# Reworking a minibinder against a bacterial N-acetyltransferase domain

The target is an N-acetyltransferase domain-containing protein from Bacillota.

Target sequence: MDSYNRLSFYQWAITLKENDEPIGTIGLFIVNENDLCGYVAYCIGKKYWRQGIVTEALKAVLDFAFETIGSNRIEAYHSISNPASGRVMQKVGMTFEGFAKQKYKSISGFEDSNMYAILKENC

Starting binder: SIPIENPPIPQIAVPARLRDGAVRMELPDGAERVVILRLQVGDTMWDPVPYRRDGNFVTVRDSSEGDLLMVFFRVRGELILANVTARPN

Folding the sequences together gives this model.
């Protein structure tokens, strides 16, 4: 269909509806085109957690990945120190697939992560 | 806040330097409505932070090497993102 403008990386701003102010980002990374697999990552200001905003944004990005990009599988990871992120992943239909030791390196050291995924057929 | 109807946010690199605990960044001409979120080293949550602006230069104080900044601004209404890592060079 559309063979150009397909990116390996997409990033959107998450904005408040009332004033269009940016409060974070959500990205979609197409890292394994042959396997039709990608992952999502998001960042949001701390005062906006638990308002359904990330859940809404994540649902929209997953729909884009499955319906527009043609992905089959989308993954997401969250640090075990941020369980709210895991709850968002569960709300959009992602399921836990494993624990990844020392997945991220930060200046403060390595961090463990939980891995979640969703398949197109489960949407 | 639904991203699909909007195009992906343009990202650009901006000159930036950490000195004496302050990150000074140079934004393009016409940049307006600047919003900055910072993730401090060792922290897990982003925080909106104040900044000083002098022309095209924006400065965020109380920063350390390794802090991450999401710098949002608008040029002719278009929202743009610059990701900055606080570094001395």
């Amino acid at each position: 269909m559309d063979s150009y403008n397909r990116l390996s990386f997409y990033q959107w701003a998450i904005t408040l509806k009332e004033n269009d102010e940016p409060i974070g980002t959500i990205g979609l990374f197409i890292v394994n085109e042959n396997d039709l697999c990608g992952y999502v990552a998001y960042c949001i200001g701390k005062k906006y957690w638990r308002q359904g905003i990330v859940t809404e944004a994540l649902k929209a990005v997953l729909d884009f990945a499955f319906e527009t990009i043609g992905s089959n599988r989308i993954e997401a990871y969250h640090s075990i120190s941020n369980p709210a992120s895991g709850r968002v992943m569960q709300k959009v239909g992602m399921t836990f697939e494993g624990f990844a030791k020392q997945k991220y390196k930060s200046i403060s050291g390595f961090e463990d992560s939980n891995m979640y995924a969703i398949l197109k057929e489960n949407c | 806040s639904i991203p699909i109807e909007n195009p992906p946010i343009p990202q650009i690199a901006v000159p930036a330097r950490l000195r004496d605990g302050a990150v000074r960044m140079e934004l393009p001409d016409g940049a307006e409505r600047v919003v900055i979120l910072r993730l401090q080293v060792g922290d897990t949550m982003w925080d909106p932070v104040p900044y000083r602006r002098d022309g095209n230069f924006v400065t965020v104080r109380d920063s350390s090497e390794g802090d991450l900044l999401m710098v949002f601004f608008r040029v002719r209404g278009e929202l743009i993102l610059a990701n900055v890592t606080a570094r001395p060079n």

Every structure and every binding verdict below comes from computation, not from an experiment.

## Round 1: T to P at position 44, M to D at position 45

Both mutations sit in a binder loop. T44 only comes near the target's S81, while M45 lies against the target's K46 and W49. Predicted affinity for the target after the double change is about the same, so the starting design remains the current lead. P44 makes no lasting contact. D45 forms a salt bridge with K46 but gives up W49, and the binder's D47 loses its own salt bridge to K46. One acid seems to have replaced another on the same lysine, which may be why little changes.

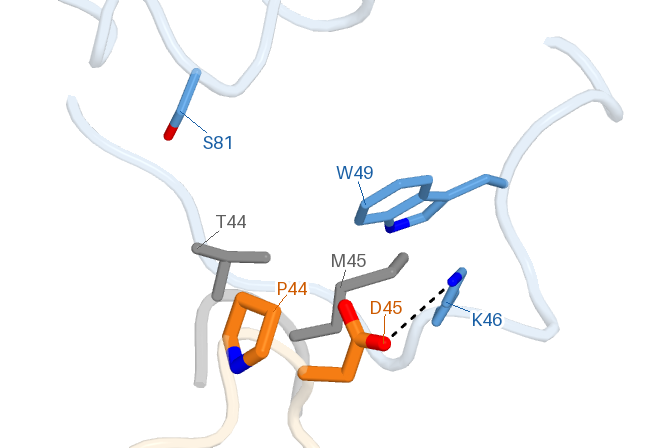
T to P at position 44 and M to D at position 45, with the old side chains in gray, the new ones in orange, and the target's K46, W49 and S81 in blue. Here and below, any dashes link polar atoms that lie close in one sampled model; some don't hold up in repeat predictions, and the text doesn't count them.

## Round 2: D to N at position 47

In the current lead, D47 packs against the target's K46 and forms a salt bridge with it. So here's the deal with the N47 variant: it is predicted to bind the target worse, and the mutation is dropped. N47 has no reliably modelled position at the interface. Asparagine is close to aspartate in size but carries no charge, so the likely loss is the attraction to K46.

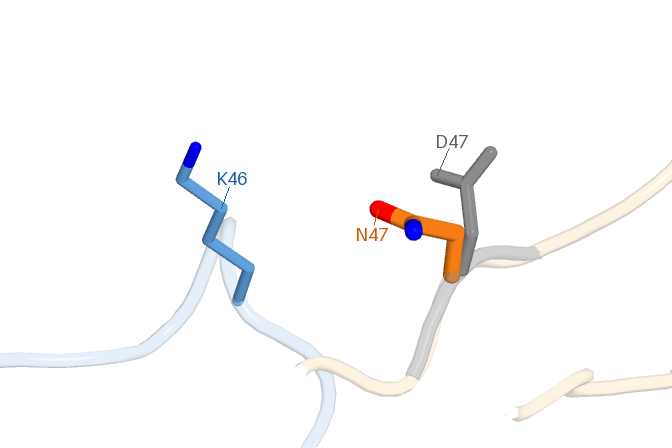
D to N at position 47, shown beside the target's K46.

## Round 3: P to K at position 7, T to P at position 44

P7, on the binder's first strand, does little more than approach the target's W12. T44 is again the loop residue near S81. Judged against the current lead, this variant's predicted hold on the target is much firmer, and both mutations are carried forward. K7 now pairs backbone to backbone with the target's A13, packs on T15 and forms a salt bridge with D20. Nearby, P3 gains a backbone hydrogen bond with K17, and I4 reaches I14 and T15 while leaving A60. P44 still touches nothing steadily. Lysine's positive charge suits D20, though the two mutations are not tested apart here.

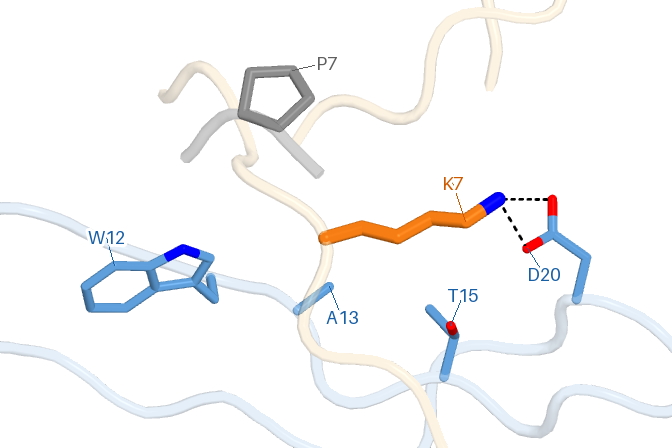
P to K at position 7, with the old binder laid onto the new pose and the target's W12, A13, T15 and D20 drawn.

## Round 4: S to T at position 1, I to H at position 9, R to K at position 74

S1 sits loosely near the target's Q51. I9 shares a backbone hydrogen bond with the target's Q11 and packs on Q11, W12 and A13. R74 bonds to D20 through both a salt bridge and a hydrogen bond to its backbone. Predicted affinity for the target after these three mutations is sharply reduced, and none is kept. K74 preserves both links to D20, and T1 has no steady contact. H9 covers the same three residues, but its side chain now bonds to the backbone of Q11. Farther off, M45 and W46 lose contacts with K46. Histidine's greater polarity may suit the W12 and A13 surface less well, but the three changes cannot be separated.

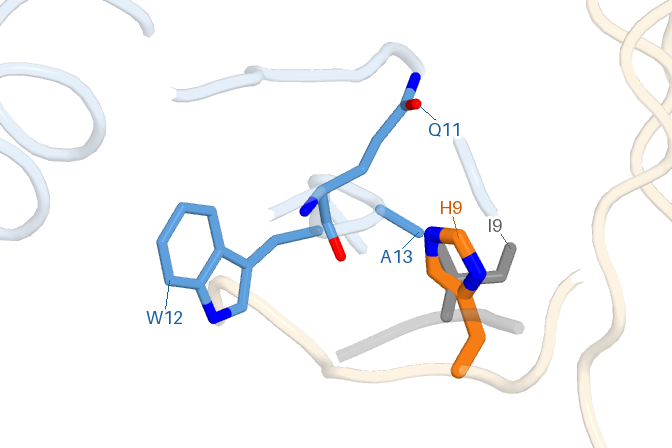
I to H at position 9, with the target's Q11, W12 and A13.

## Round 5: I to P at position 2, N to L at position 6, V to I at position 14

I2 packs on the target's I53. N6 lies against W12 and A57, with a side-chain hydrogen bond to the backbone of A57. V14 has no steady target contact. So here's the deal with this triple variant: it is predicted to bind the target better, and all three mutations join the current lead. L6 gives up the hydrogen bond but packs on W12, I14, I26 and A57. P2 merely nears E56, and I14 of the binder touches nothing. D47 also regains its salt bridge with K46. Leucine's nonpolar side chain plausibly suits the greasy surroundings of position 6, although the gain belongs to the trio.

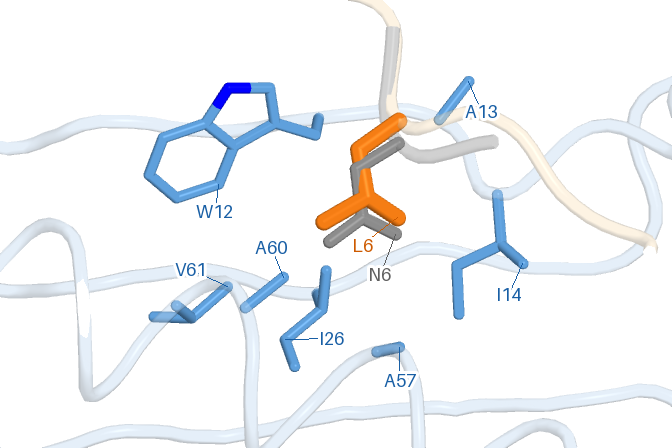
N to L at position 6, with the target's W12, A13, I14, I26, A57, A60 and V61.

## Round 6: M to D at position 45

This mutation returns alone, in a new background. M45 packs on the target's K46 and W49. Judged against the current lead, the D45 variant's predicted hold on the target is firmer, and D45 is carried forward. It packs on K46 and forms a salt bridge with it, while D47 again lets go of that lysine. Opposite charges make D45 a sensible partner for K46. The contacts do not explain why much the same exchange made no difference in round 1.

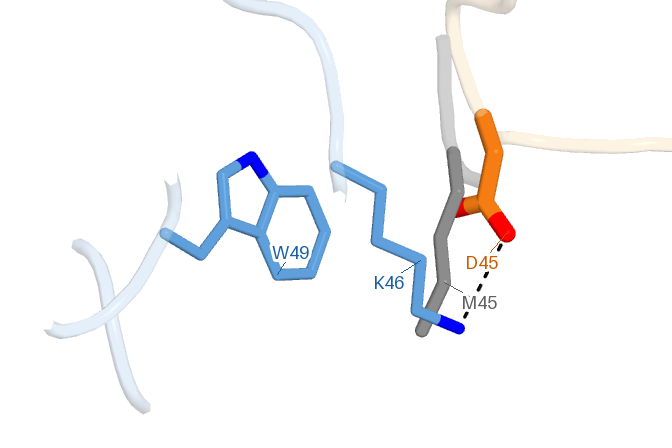
M to D at position 45, with the target's K46 and W49.

## Round 7: P to L at position 3, E to L at position 5, L to A at position 6

P3 holds K17 through a backbone hydrogen bond. E5 bonds to T15 through its backbone, and L6 packs on W12, I14, I26 and A57, all on the target. Predicted affinity for the target after this triple change is sharply reduced, so the current lead stands. L3 packs on I53 instead, L5 only nears A13, and A6 only nears W12 and A13. I4 loses A57 and K7 loses T15. Alanine is probably too small to fill leucine's place, but the other two mutations may share the blame.

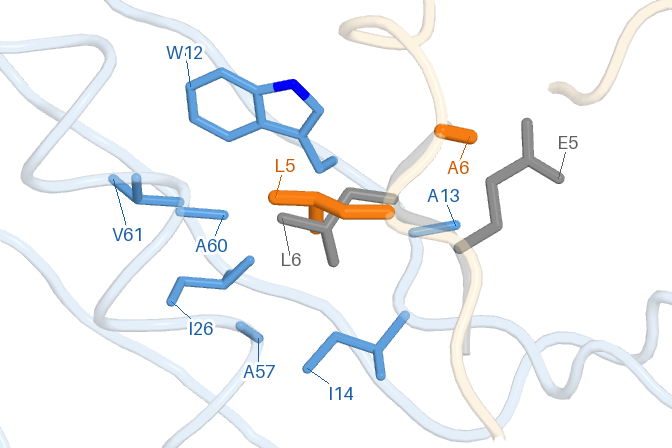
E to L at position 5 and L to A at position 6, with the target's W12, A13, I14, I26, A57, A60 and V61.

## Round 8: R to L at position 33, W to F at position 46, L to I at position 79

R33 forms a salt bridge with the target's D20 and a hydrogen bond to the backbone of N19. W46 packs on C43, and L79 on P22. So here's the deal with this variant: it is predicted to bind the target far worse, and nothing is kept. The whole binder shifts. L33 loses its contacts, F46 moves onto T25, F29 and A41, and I79 stays on P22. Contacts from V35, V41 and D45 also disappear. Leucine cannot offer D20 a positive charge, which may contribute, but the separate effects are unknown.

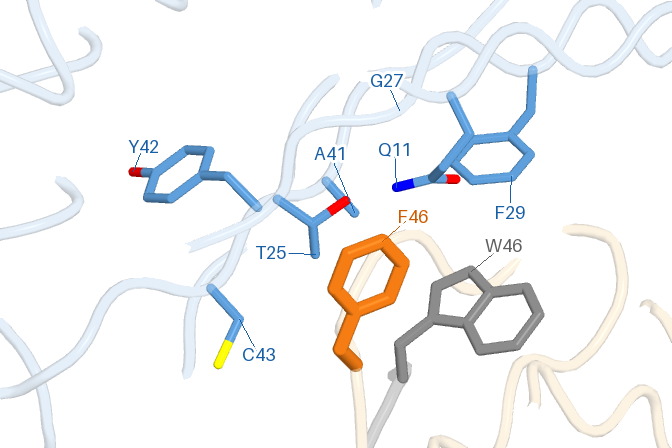
W to F at position 46, with the old binder laid onto the new pose and the target's Q11, T25, G27, F29, A41, Y42 and C43 drawn.

## Round 9: Q to I at position 40

Q40 sits in a loop and has no steady contact with the target. Judged against the current lead, the I40 variant's predicted hold on the target is much looser, and the mutation is dropped. I40 does find a partner, packing on the target's Y104, but the binder shifts. I4 loses A57, R33 loses its salt bridge with D20, and F72 loses G24. The new nonpolar contact apparently does not repay those losses.

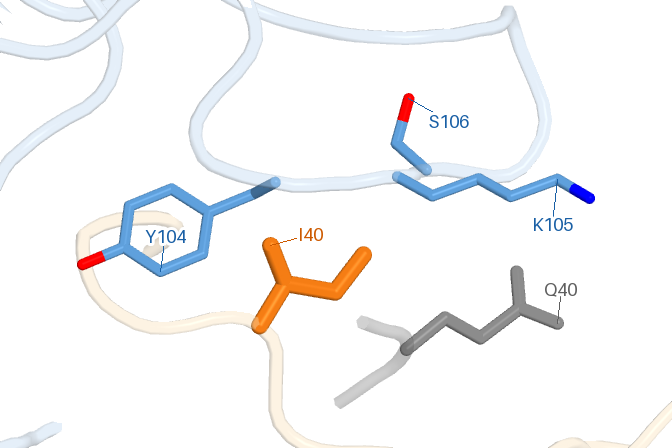
Q to I at position 40, with the old binder laid onto the new pose and the target's Y104, K105 and S106 drawn.

## Round 10: L to A at position 6, V to I at position 41, L to R at position 79

L6 packs on the target's W12, I14, I26 and A57, V41 on I107, and L79 on P22. Predicted affinity for the target after these mutations is sharply reduced, and the current lead is unchanged. I41 keeps I107, and R79 gains a salt bridge and a backbone-directed hydrogen bond with D20. A6, however, only nears W12, A13 and I14, while R33 loses its bond to N19. The smaller alanine likely leaves position 6 underfilled, though the three effects remain entangled.

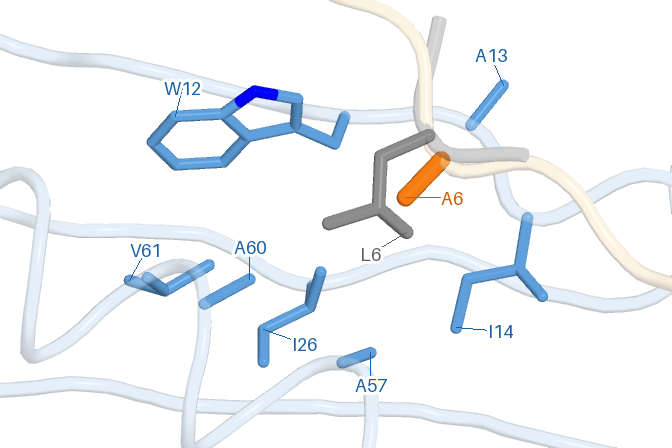
L to A at position 6, with the target's W12, A13, I14, I26, A57, A60 and V61.

## Round 11: G to N at position 42

G42 is a loop residue without a steady target contact. So here's the deal with the N42 variant: it is predicted to bind the target worse, and glycine stays. N42 makes no steady contact either. The one recorded change is elsewhere, where R33 loses its salt bridge with D20. How a mutation at 42 would cause that is not clear from the contacts.

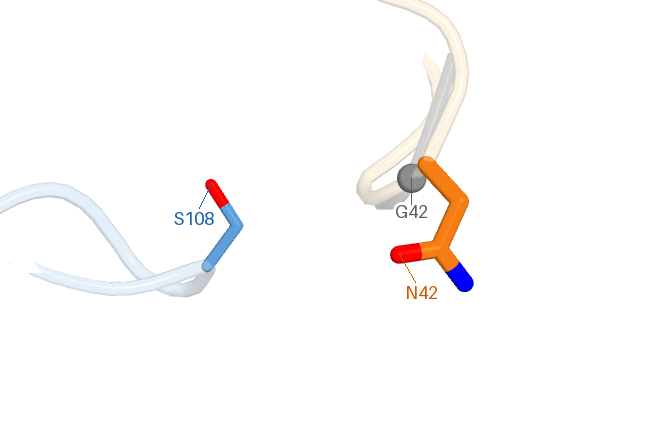
G to N at position 42, with the target's S108.

## Round 12: L to F at position 37

L37, on a binder strand, only comes near the target's I23 and G24. Judged against the current lead, the F37 variant's predicted hold on the target is neither firmer nor looser, and L37 is retained. The larger aromatic ring packs on I23, G45 and Y48, and S1 picks up G52. R33 loses its salt bridge with D20, which may offset the added contact.

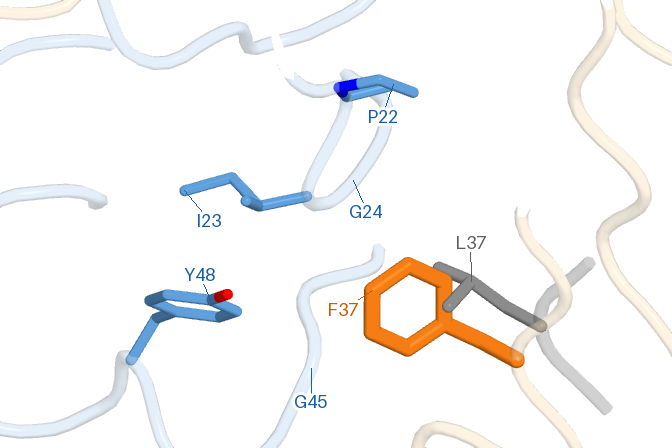
L to F at position 37, with the target's P22, I23, G24, G45 and Y48.

## Round 13: E to P at position 5

E5 makes two hydrogen bonds to the target's T15, both through its own backbone. Predicted affinity for the target after this mutation is sharply reduced, and E5 stays. P5 keeps the backbone-to-backbone bond with T15 and packs on K17, but the second bond goes. P3 also loses its bond with K17, and I4 loses I14 and A57. The damage spreads along the first strand, though the contacts alone do not settle its cause.

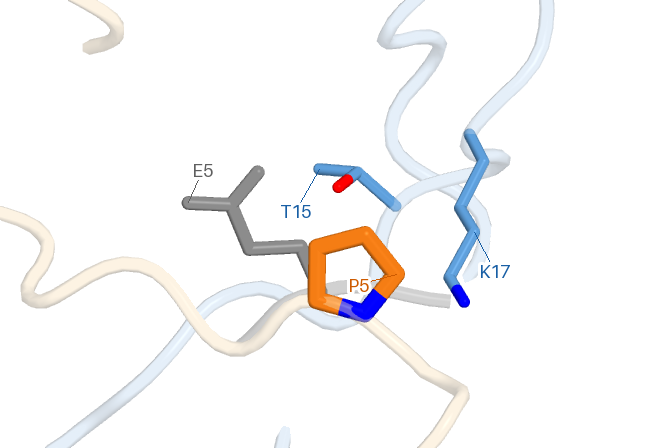
E to P at position 5, with the target's T15 and K17.

## Round 14: M to F at position 70

M70, on a binder strand, packs on the target's C43. So here's the deal with the F70 variant: it is predicted to bind the target far worse, and M70 is kept. F70 holds C43 and adds T25, yet I4 loses A57, L6 loses I26, and R33 loses its salt bridge with D20. The bulkier ring may fit only by disturbing better contacts nearby.

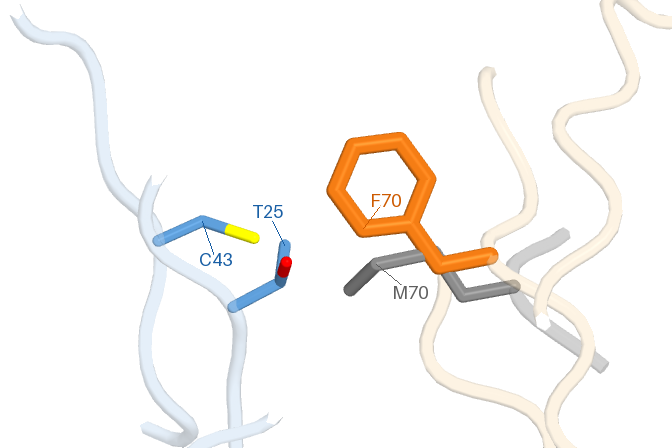
M to F at position 70, with the target's T25 and C43.

## Round 15: I to L at position 9, D to K at position 45

I9 bonds to the target's Q11 through its backbone and packs on Q11, W12 and A13. D45 holds K46 by a salt bridge. Judged against the current lead, this variant's predicted hold on the target is looser, and neither mutation is kept. L9 preserves every contact of I9. K45 packs on K46 and W49, but it sets one positive charge beside another. That repulsion is a likely contributor, though the pair is not split.

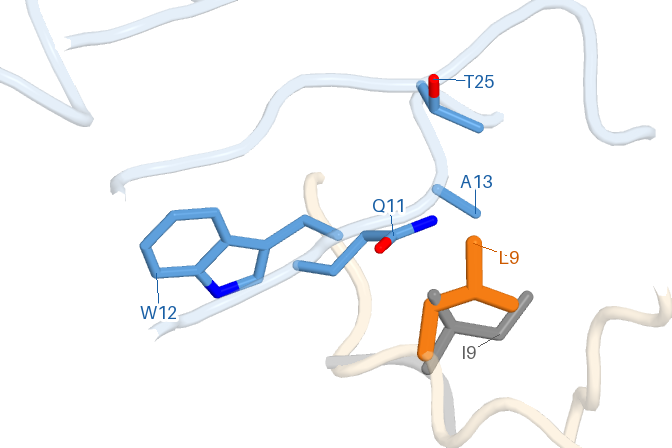
I to L at position 9, with the target's Q11, W12, A13 and T25.

## Round 16: L to N at position 6

L6 packs on the target's W12, I14, I26 and A57. Predicted affinity for the target after this single mutation is reduced, so L6 stays. N6 only nears W12. P3 moves its backbone bond from K17 to T15, and E5 loses its backbone pairing with T15. Polar asparagine appears to suit this nonpolar setting less well than leucine.

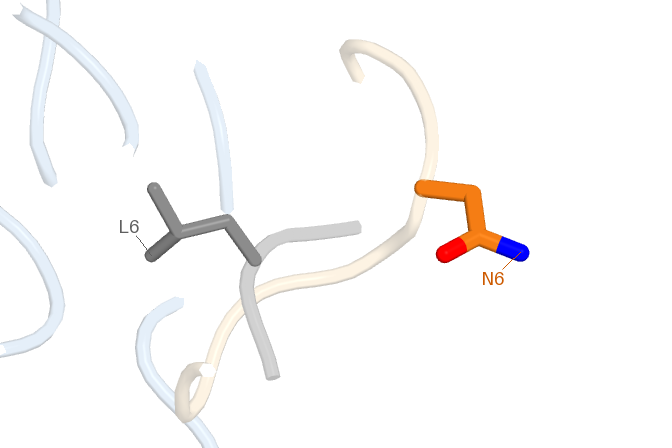
L to N at position 6, with the old binder laid onto the new pose and no target residue close enough to be drawn.

## The best design

The best design is the lead from round 6. It carries P2, L6, K7, I14, P44 and D45, and its predicted binding is far better than the starting design's.

Final binder: SPPIELKPIPQIAIPARLRDGAVRMELPDGAERVVILRLQVGDPDWDPVPYRRDGNFVTVRDSSEGDLLMVFFRVRGELILANVTARPN

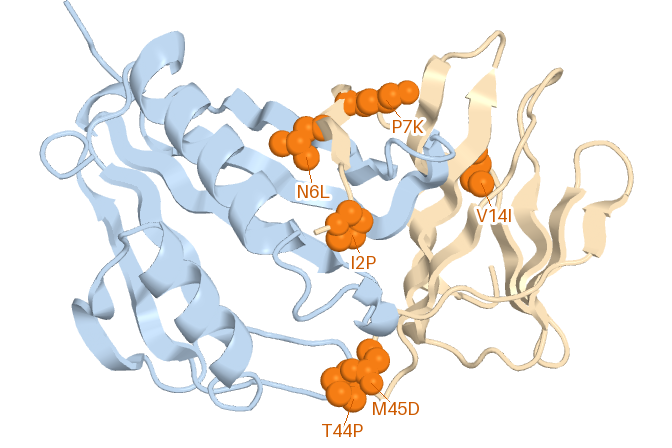
The whole final complex, with the target in pale blue, the binder in pale orange, and the side chains that differ from the start as orange spheres.

## What this target wants from a binder

The predictions favor a first strand that lies along the target's residues 11 to 17. Position 6 wants a sizeable nonpolar side chain against W12, I14, I26 and A57. Leucine is favored over asparagine there on its own evidence, while alanine appears only in poor combinations. At position 7, lysine is favored for its reach to D20, with the caution that it arrived alongside P44. E5 is best left alone, since proline there is costly. I9 also looks worth keeping, but its replacements were never tested alone.

Charge matters at two further places. The target's K46 favors an acid from the binder: D45 helps in the later background, and neutralizing D47 hurts in the original one. Lysine at 45 looks unwise, though it was tried only with a second change. The target's D20 is met by K7, R33 and R74, so positive side chains are the sensible choice there.

Around the edges, the predictions favor restraint. M70 is preferred to phenylalanine, and L37 gains nothing from becoming phenylalanine. Q40 and G42 make no steady contacts themselves, yet replacing them with isoleucine and asparagine, respectively, is unfavorable. A new contact is worth having only if the first strand and the D20 salt bridges survive it.